The target is a bacterial VOC family protein.

Target sequence: MIDHISISVRDLAHSTRFYHTVLATIGFDKLVERPDTTGFGKKYPEFWLNRRAQMEPVDGDSGVHIALRTTSKESVDRCHAAALQAGAESDGEPGFRPEYHASYYAAFVRDPDGNRIEVVSFVTDTD

Starting antibody Fv, with heavy (HC) and light (LC) chains each numbered sequentially: VH: EVQLVESGGNLVQPGGSLRLSCEVSGFTGSKNYMSWVRQAPGQGLEWLSIIYTEDIASYAESVKDRFTISRPDSKNTLYLQMNSLRAEDTGTYFCARGPVSSPGQMDVWGQGTTVTVSS VL: DIQMTQSPSSLSASVGDRVTITCQASQDISNKLNWYQQKPGKAPKLLIYGASKLQTGVSSKFSGSGSGTHFTLTISSLQPEDIATYYCQQKHMGIISFGGGTKVEIK

A model of the two together, with the target as the first chain:
């Protein structure tokens, strides 16, 4: 079990607004806000932003991404749309990825600093 | 091949309302983000609104309190509800679409529908 | 808001001339700039995206360059079918804005 994830961002205020909007689509709230860090989660802070004003943008070839599970195809679509509305770049349109798993439905974005975020749901016929 | 056809442009008095439609045809399997753009007679292009999902849309400041963009999920029709119309809303209204990966890259446009706001 | 300033507002050139149009952004927009052509009485047509990438089906006589705040559109050899108004356009934080346009004519 992963306890939490921390990522670095150059502009904490901007990234806090970005993730507040984006993570709300998968049921996360802003739970902690401090001068140099912001924490998001459902009950406990699981997704953290740490301010690093002098960082270089994350390299597109860094090999790191964070996949967040959500409960429906609609939530994946809304998360991707909210991210693009808030200034993200798409790094993979919402869609099925049968090469991973038959029910795997996901989208990928890059945040303002180049951090790669995936949102995924395992879609069933009854959903 | 995707086509966009606008309709609903008309002559309307100041303070009135009008609803524009944009029919999407040609290909139904693609999800696309769609915009409305207007052009006053002899003037440049002015972006008005973009819709991403049924619940998520953005508006230009000049229209955000008066115009509503919508696209019911079950239809290939985009709408623009325009209320409290003013003379400066006179112009040709285009719908346009961008790919989901790059919404601002408007690669398909309709031919436009004309709105005249006059007494 | 990001202001997009195009220059010149209009120009006249001879058939065969190289034509250059510029676009200035009020802040750094990286390479996130598109160019459109609008012929009289017609809808706009996308020419260039990402500052320099040619849209499918567009003649290679059109080219774009620049990044940051300064961008150019070049028509390598002006022809009568190129009479149009040209617009630059950017998208930032869900807001789209166009430049004021450059009207190109043949003298």
């Amino acid at each position: 079990m992963i306890d939490h994830i921390s990522i670095s961002v150059r502009d904490l205020a901007h990234s806090t607004r970005f993730y507040h909007t984006v993570l709300a689509t998968i049921g996360f709230d802003k739970l902690v806000e401090r001068p140099d860090t912001t924490g998001f989660g459902k009950k406990y802070p699981e997704f953290w932003l740490n301010r690093r004003a002098q960082m270089e943008p994350v390299d597109g070839d860094s090999g790191v991404h964070i996949a967040l599970r959500t409960t429906s195809k609609e939530s994946v679509d809304r998360c991707h749309a909210a991210a693009l509305q808030a200034g993200a770049e798409s790094d993979g349109e919402p869609g099925f990825r049968p090469e991973y798993h038959a029910s795997y439905y996901a989208a990928f974005v890059r945040d303002p600093d180049g951090n790669r975020i995936e949102v995924v749901s395992f879609v069933t016929d009854t959903d | 091949e995707v086509q966009l056809v606008e309709s609903g442009g008309n002559l309307v008095q100041p303070g009135g309302s009008l609803r524009l439609s944009c029919e999407v045809s040609g290909f139904t399997g693609s999800k696309n983000y769609m915009s409305w753009v207007r052009q006053a007679p002899g003037q440049g292009l002015e972006w008005l609104s973009i819709i991403y999902t049924e619940d998520i849309a953005s508006y230009a400041e000049s229209v955000k309190d008066r115009f509503t963009i919508s696209r019911p999920d079950s239809k290939n029709t985009l709408y623009l509800q325009m209320n409290s119309l003013r003379a400066e809303d006179t112009g040709t209204y285009f719908c346009a679409r961008g790919p989901v990966s790059s919404p601002g890259q408007m690669d398909v446009w309709g031919q436009g529908t004309t709105v005249t706001v006059s007494s | 808001d990001i202001q997009m300033t195009q220059s010149p507002s209009s120009l006249s050139a001879s058939v065969g001339d190289r034509v250059t149009i510029t676009c200035q952004a009020s802040q750094d927009i990286s390479n996130k700039l598109n160019w459109y052509q609008q012929k009289p009485g017609k809808a706009p047509k996308l020419l260039i995206y990402g500052a320099s990438k040619l849209q499918t089906g567009v003649s290679s006589k059109f080219s774009g360059s620049g990044s940051g705040t300064h961008f150019t559109l070049t028509i390598s050899s002006l022809q009568p079918e190129d009479i149009a108004t040209y617009y630059c356009q950017q998208k930032h934080m869900g807001i789209i804005s166009f430049g004021g346009g450059t009207k190109v004519e043949i003298k």

All structures and binding outcomes here are computed predictions, and none has been measured.

## Trial 1

Consider HC I56L/P103L with LC K91Q, which greatly worsens predicted binding relative to the starting template. In the template, HC I56 rests against target R78, A82 and Q85, while target L84 meets HC P103 and accepts a backbone hydrogen bond from LC K91. The variant cannot be placed reliably, so no single edit can be blamed.

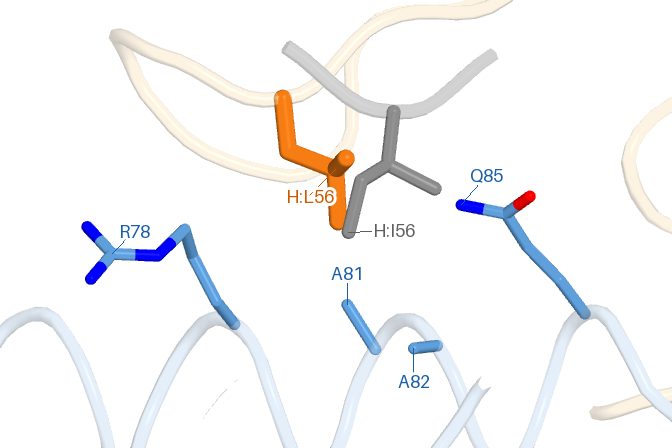
HC I56L, with the old side chain gray, the new one orange and target R78, A81, A82 and Q85 blue. Only one of the repeated predictions is pictured each time, with dashes for its possible hydrogen bonds; the discussion ignores those that don't recur across predictions.

## Trial 2

HC D55Y/P103A is evaluated next, and the result is a far looser predicted binder than the template. The edits remove the carboxylate paired with target R78 and the rigid ring against target L84. Either loss could matter, but no dependable complex emerges to distinguish them.

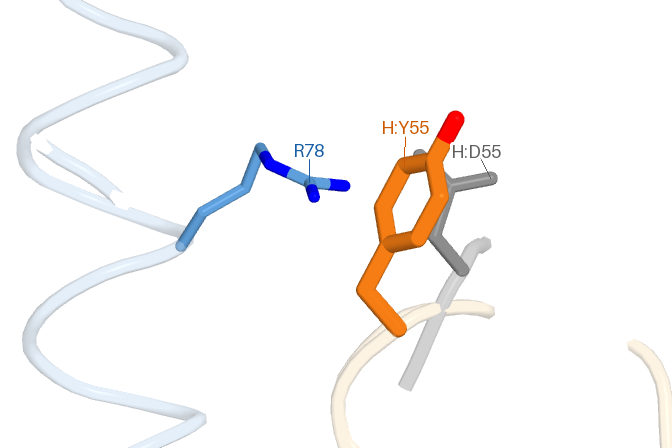
HC D55Y near target R78, with the variant overlaid on the template's pose.

## Trial 3

HC I56V/S58I with LC G94N is expected to lower affinity sharply. Valine shortens HC I56, isoleucine lacks the hydroxyl of HC S58, and asparagine adds bulk at LC G94. All these positions border target Q85, so disruption there is plausible, although the new geometry is uncertain.

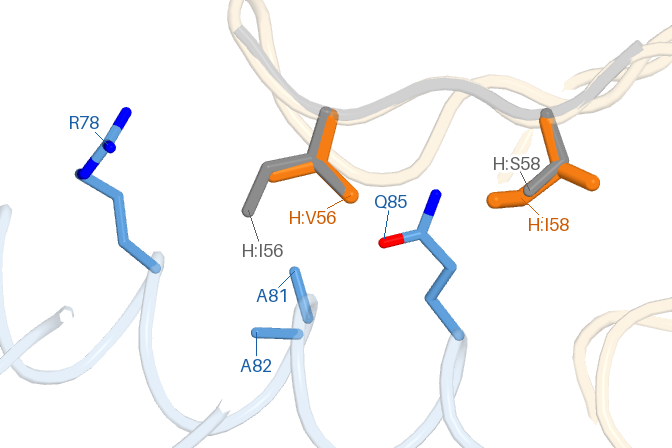
HC I56V/S58I overlaid on the template's pose, with target R78, A81, A82 and Q85.

## Trial 4

Grafting HC D55N/I56S/S58E onto the template greatly loosens its modelled grip. The edits neutralize the partner of target R78, replace a hydrophobic contact with a small polar group and put a charge beside target Q85. With no credible binding mode, their effects cannot be separated.

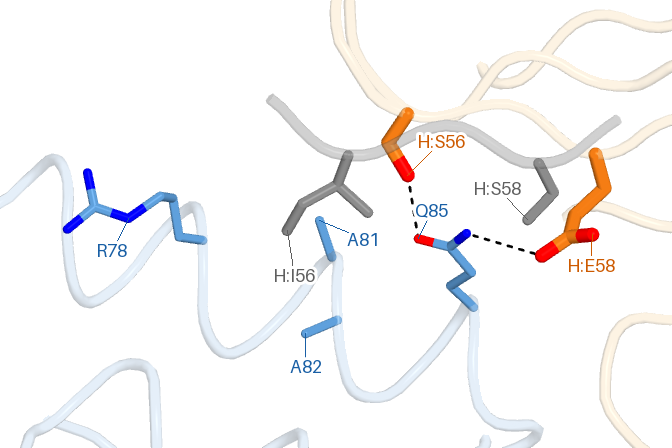
HC I56S/S58E with target R78, A81, A82 and Q85.

## Trial 5

Consider HC N32P/A57I with LC K91Y, which improves predicted binding and becomes the template. HC position 32 makes no lasting contact before or after, HC I57 retains the backbone hydrogen bond to target Q85, and LC Y91 gives up the bond to target L84. The contacts do not explain the gain, which might reflect better-supported loops.

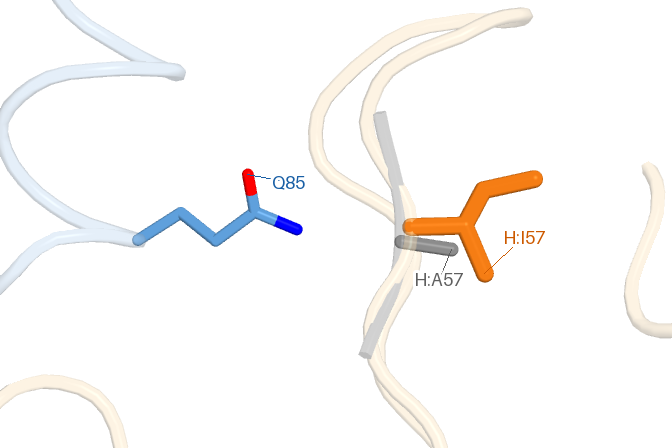
HC A57I beside target Q85.

## Trial 6

The next variant, HC Y33L/S58R with LC K32A, is predicted to bind far more loosely than the template. It replaces the hydrogen-bond partners of target H80 (HC Y33) and Q85 (HC S58), and removes the lysine paired with target E89. These polar losses may explain why no convincing complex forms.

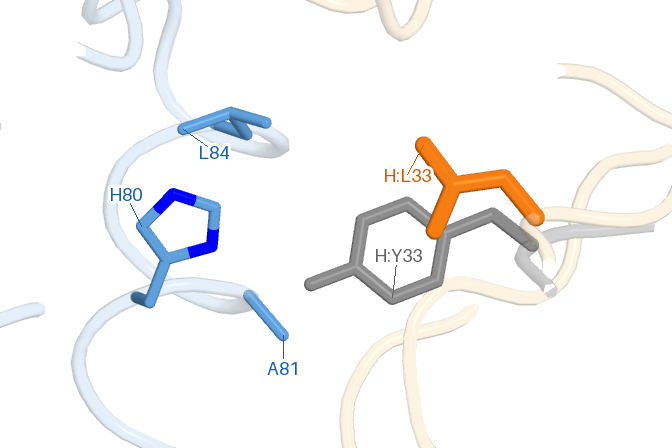
HC Y33L overlaid on the template's pose, with target H80, A81 and L84.

## Trial 7

HC Y52W/S101T/P103V is expected to reduce affinity greatly. In the template, HC Y52 lies against target A81 and Q85, HC S101 hydrogen-bonds to target E93, and HC P103 meets target L84. Larger or branched replacements may fit poorly, but the variant's placement is too uncertain to tell.

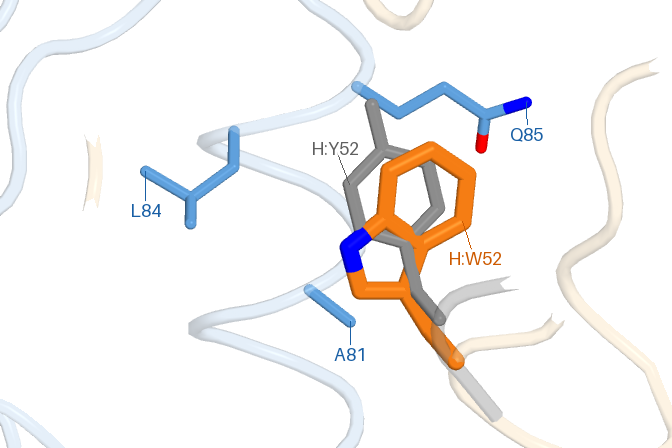
HC Y52W with target A81, L84 and Q85.

## Trial 8

Grafting HC T53L/M106L onto the template improves its predicted grip, and both edits carry forward. HC T53 only grazes the target helix, whereas leucine settles against target R78 and A81. Its longer nonpolar side chain plausibly suits the arginine's aliphatic stem and the alanine's methyl group. HC position 106 has no persistent contact in either form, though it could contribute indirectly.

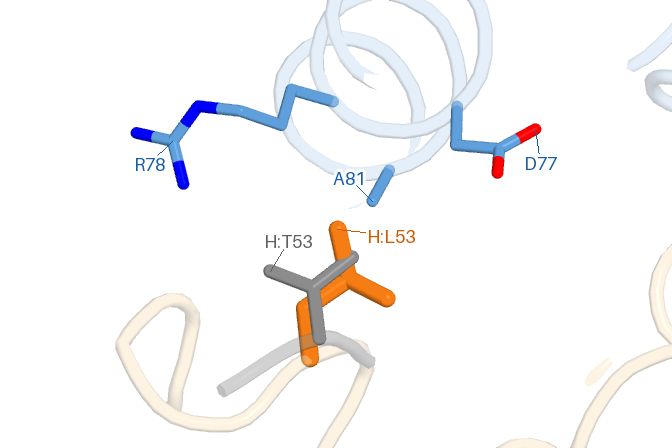
HC T53L with target D77, R78 and A81.

## Trial 9

Consider HC I57A with LC Y91K, a pair of reversions that worsens predicted binding. LC K91 regains its hydrogen bond to the target L84 backbone and HC A57 keeps its bond to target Q85, but HC I56 loses contact with target A82. One or both bulkier residues may therefore help by supporting nearby packing.

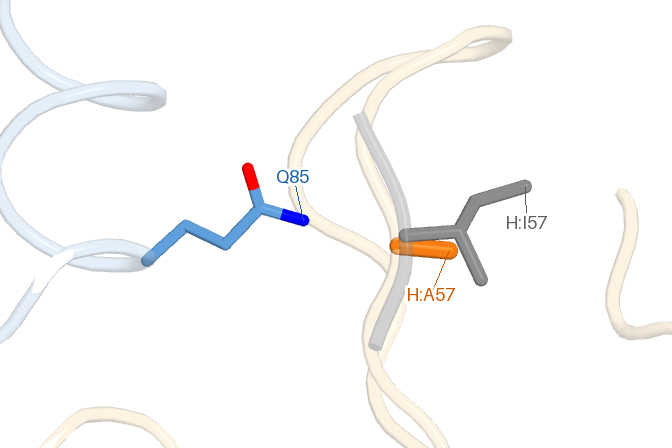
HC I57A beside target Q85.

## Trial 10

With HC I56D/V100N/P103V under evaluation, the prediction is a much looser binder than the template. Aspartate brings charge to a largely nonpolar contact with target A81, A82 and Q85, while the other edits alter packing against target E93 and L84. Lost hydrophobic contact is a possible cause, but no trustworthy structure confirms it.

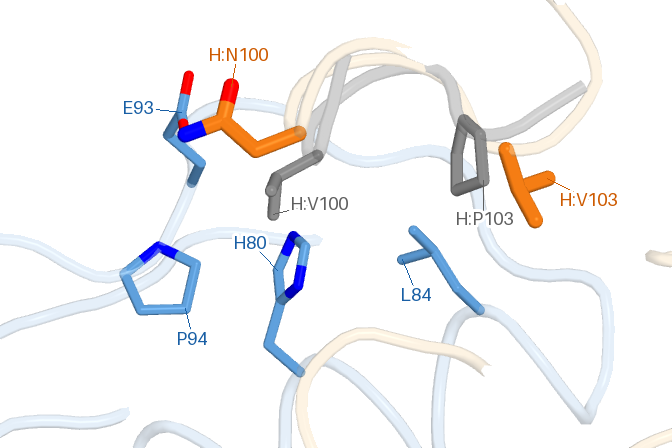
HC V100N/P103V overlaid on the template's pose, with target H80, L84, E93 and P94.

## Trial 11

HC D55Y with LC K32R is expected to lower affinity steeply. Tyrosine contacts target E74 and R78 and hydrogen-bonds to target D77, but forfeits the salt bridge. LC R32, though still positive, no longer pairs with target E89. HC Y33 also loses its bond to target H80, and HC Y52 its packing against target L84 and Q85. The new contacts apparently cannot offset these losses.

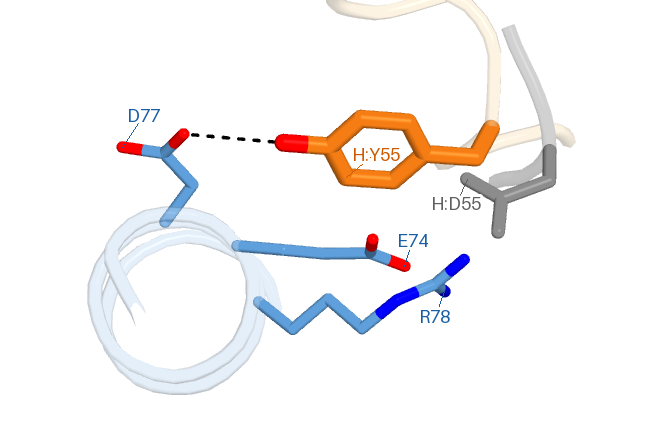
HC D55Y with target E74, D77 and R78, the template overlaid on the variant's pose.

## Trial 12

Grafting HC I57V and LC G94L onto the template loosens its computed grip. LC L94 presses against target Q85, but HC V57 loses the backbone hydrogen bond to that residue. Despite new hydrogen bonds from HC S101 and LC K32, HC Y33 and Y52 suffer the same losses as in trial 11, suggesting a poorer seat on the helix.

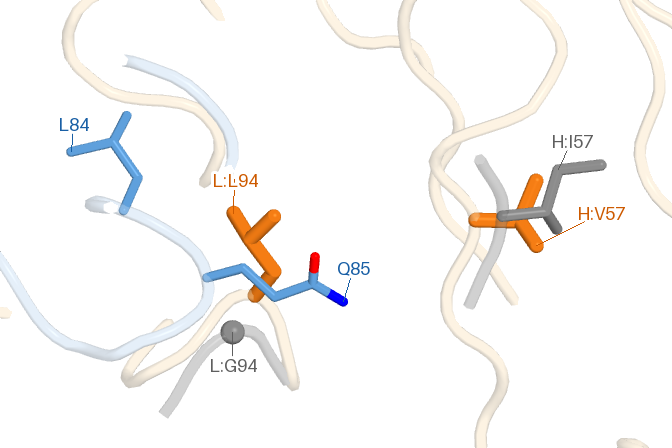
LC G94L and HC I57V with target L84 and Q85, the template overlaid on the variant's pose.

## Trial 13

Consider HC E54K/G98N with LC Q55H, which strengthens predicted binding and becomes the template. None of these positions consistently touches the target before or after. Elsewhere, HC L53 gains packing against target D77, and HC S101 against target E93. The benefit appears indirect, perhaps through loop shape or overall charge, and cannot be assigned to one edit.

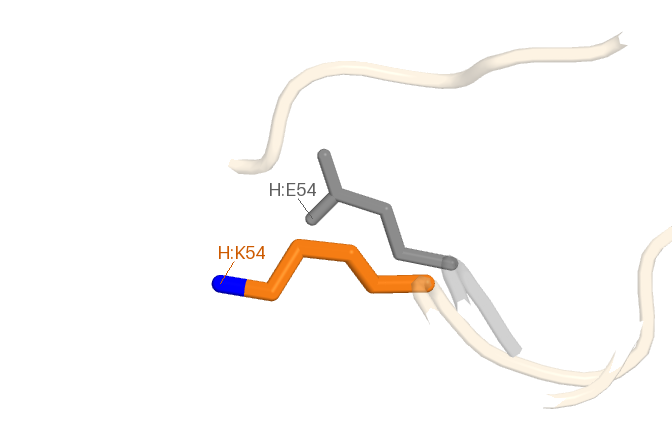
HC E54K, with no target residue near enough to draw.

## Trial 14

HC Y33F/D55Y/I56D is evaluated next, and is modelled as a far weaker binder than the template. HC F33 contacts target D77 and A81 but lacks the hydroxyl for bonding to target H80. HC Y55 makes no stable contact, and HC D56 takes over the salt bridge to target R78. The binder shifts and HC L53 loses packing, so relocating the charge seems insufficient to preserve the fit.

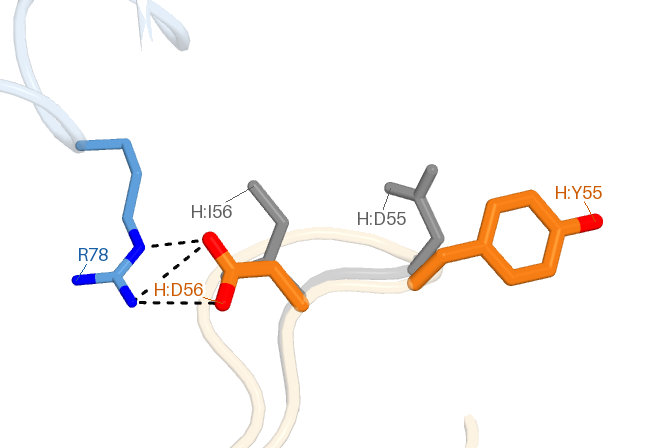
HC D55Y/I56D with target R78, the template overlaid on the variant's pose.

## Trial 15

HC L53F/L106M with LC M93G is expected to lower affinity. Phenylalanine keeps target R78 but trades target D77 and A81 for E74, which also gains a salt bridge to HC K54. Glycine removes the methionine contact with target H14, while HC position 106 still has no lasting contact. Either packing loss could account for the decline.

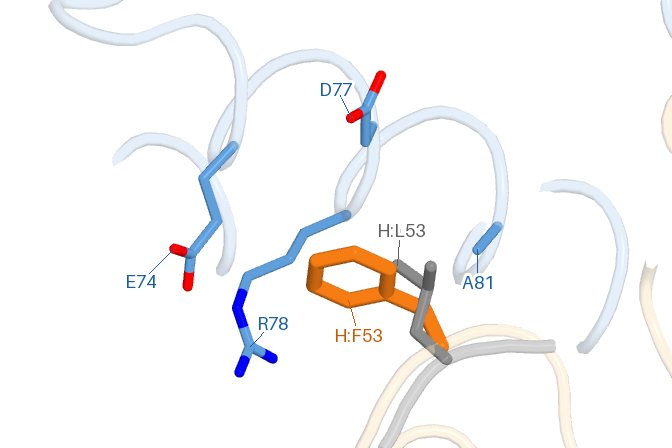
HC L53F with target E74, D77, R78 and A81.

## Trial 16

Grafting HC S101T and LC G94L onto the template greatly weakens its predicted grip. HC T101 still meets target E93. LC L94 adds packing against target Q85 and A86, but neighboring LC M93 loses target H14. Leucine may crowd this loop, consistent with trial 12, although neither trial isolates it.

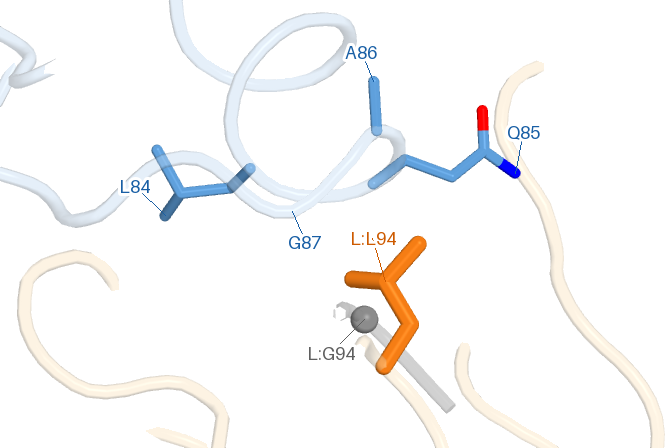
LC G94L with target L84, Q85, A86 and G87.

## Final design

The best design is the template from trial 13, predicted to bind far better than the start. It carries HC N32P/T53L/E54K/A57I/G98N/M106L and LC Q55H/K91Y.

Final sequence: VH: EVQLVESGGNLVQPGGSLRLSCEVSGFTGSKPYMSWVRQAPGQGLEWLSIIYLKDIISYAESVKDRFTISRPDSKNTLYLQMNSLRAEDTGTYFCARNPVSSPGQLDVWGQGTTVTVSS VL: DIQMTQSPSSLSASVGDRVTITCQASQDISNKLNWYQQKPGKAPKLLIYGASKLHTGVSSKFSGSGSGTHFTLTISSLQPEDIATYYCQQYHMGIISFGGGTKVEIK

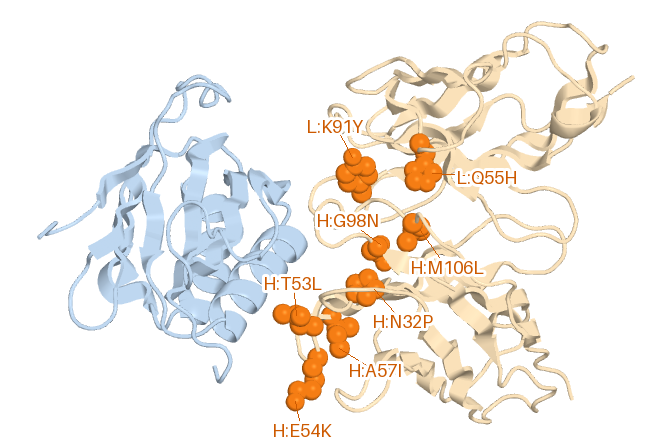
The final complex, with the target pale blue, the binder pale orange and side chains that differ from the start as orange spheres.

The predictions favor a binder that covers the target helix from D77 to Q85 with aromatic HC Y52 and aliphatic HC L53 and I56. Polar contacts surround this patch: acidic HC D55 pairs with target R78, LC K32 pairs with target E89, HC Y33 hydrogen-bonds to target H80, and HC S58 and the HC I57 backbone bond to target Q85. Compact HC V100, S101 and P103 cover target E93 and L84, and the long, nonpolar LC M93 reaches target H14.

Because edits come in groups, preferences at single positions remain inferences. The favored designs keep the main contact side chains and change their neighbors. The predictions disfavor combinations that remove the HC D55 charge, replace HC Y33, I56, S58, P103 or LC K32, or enlarge LC G94, even when the substitutions look conservative or add new contacts.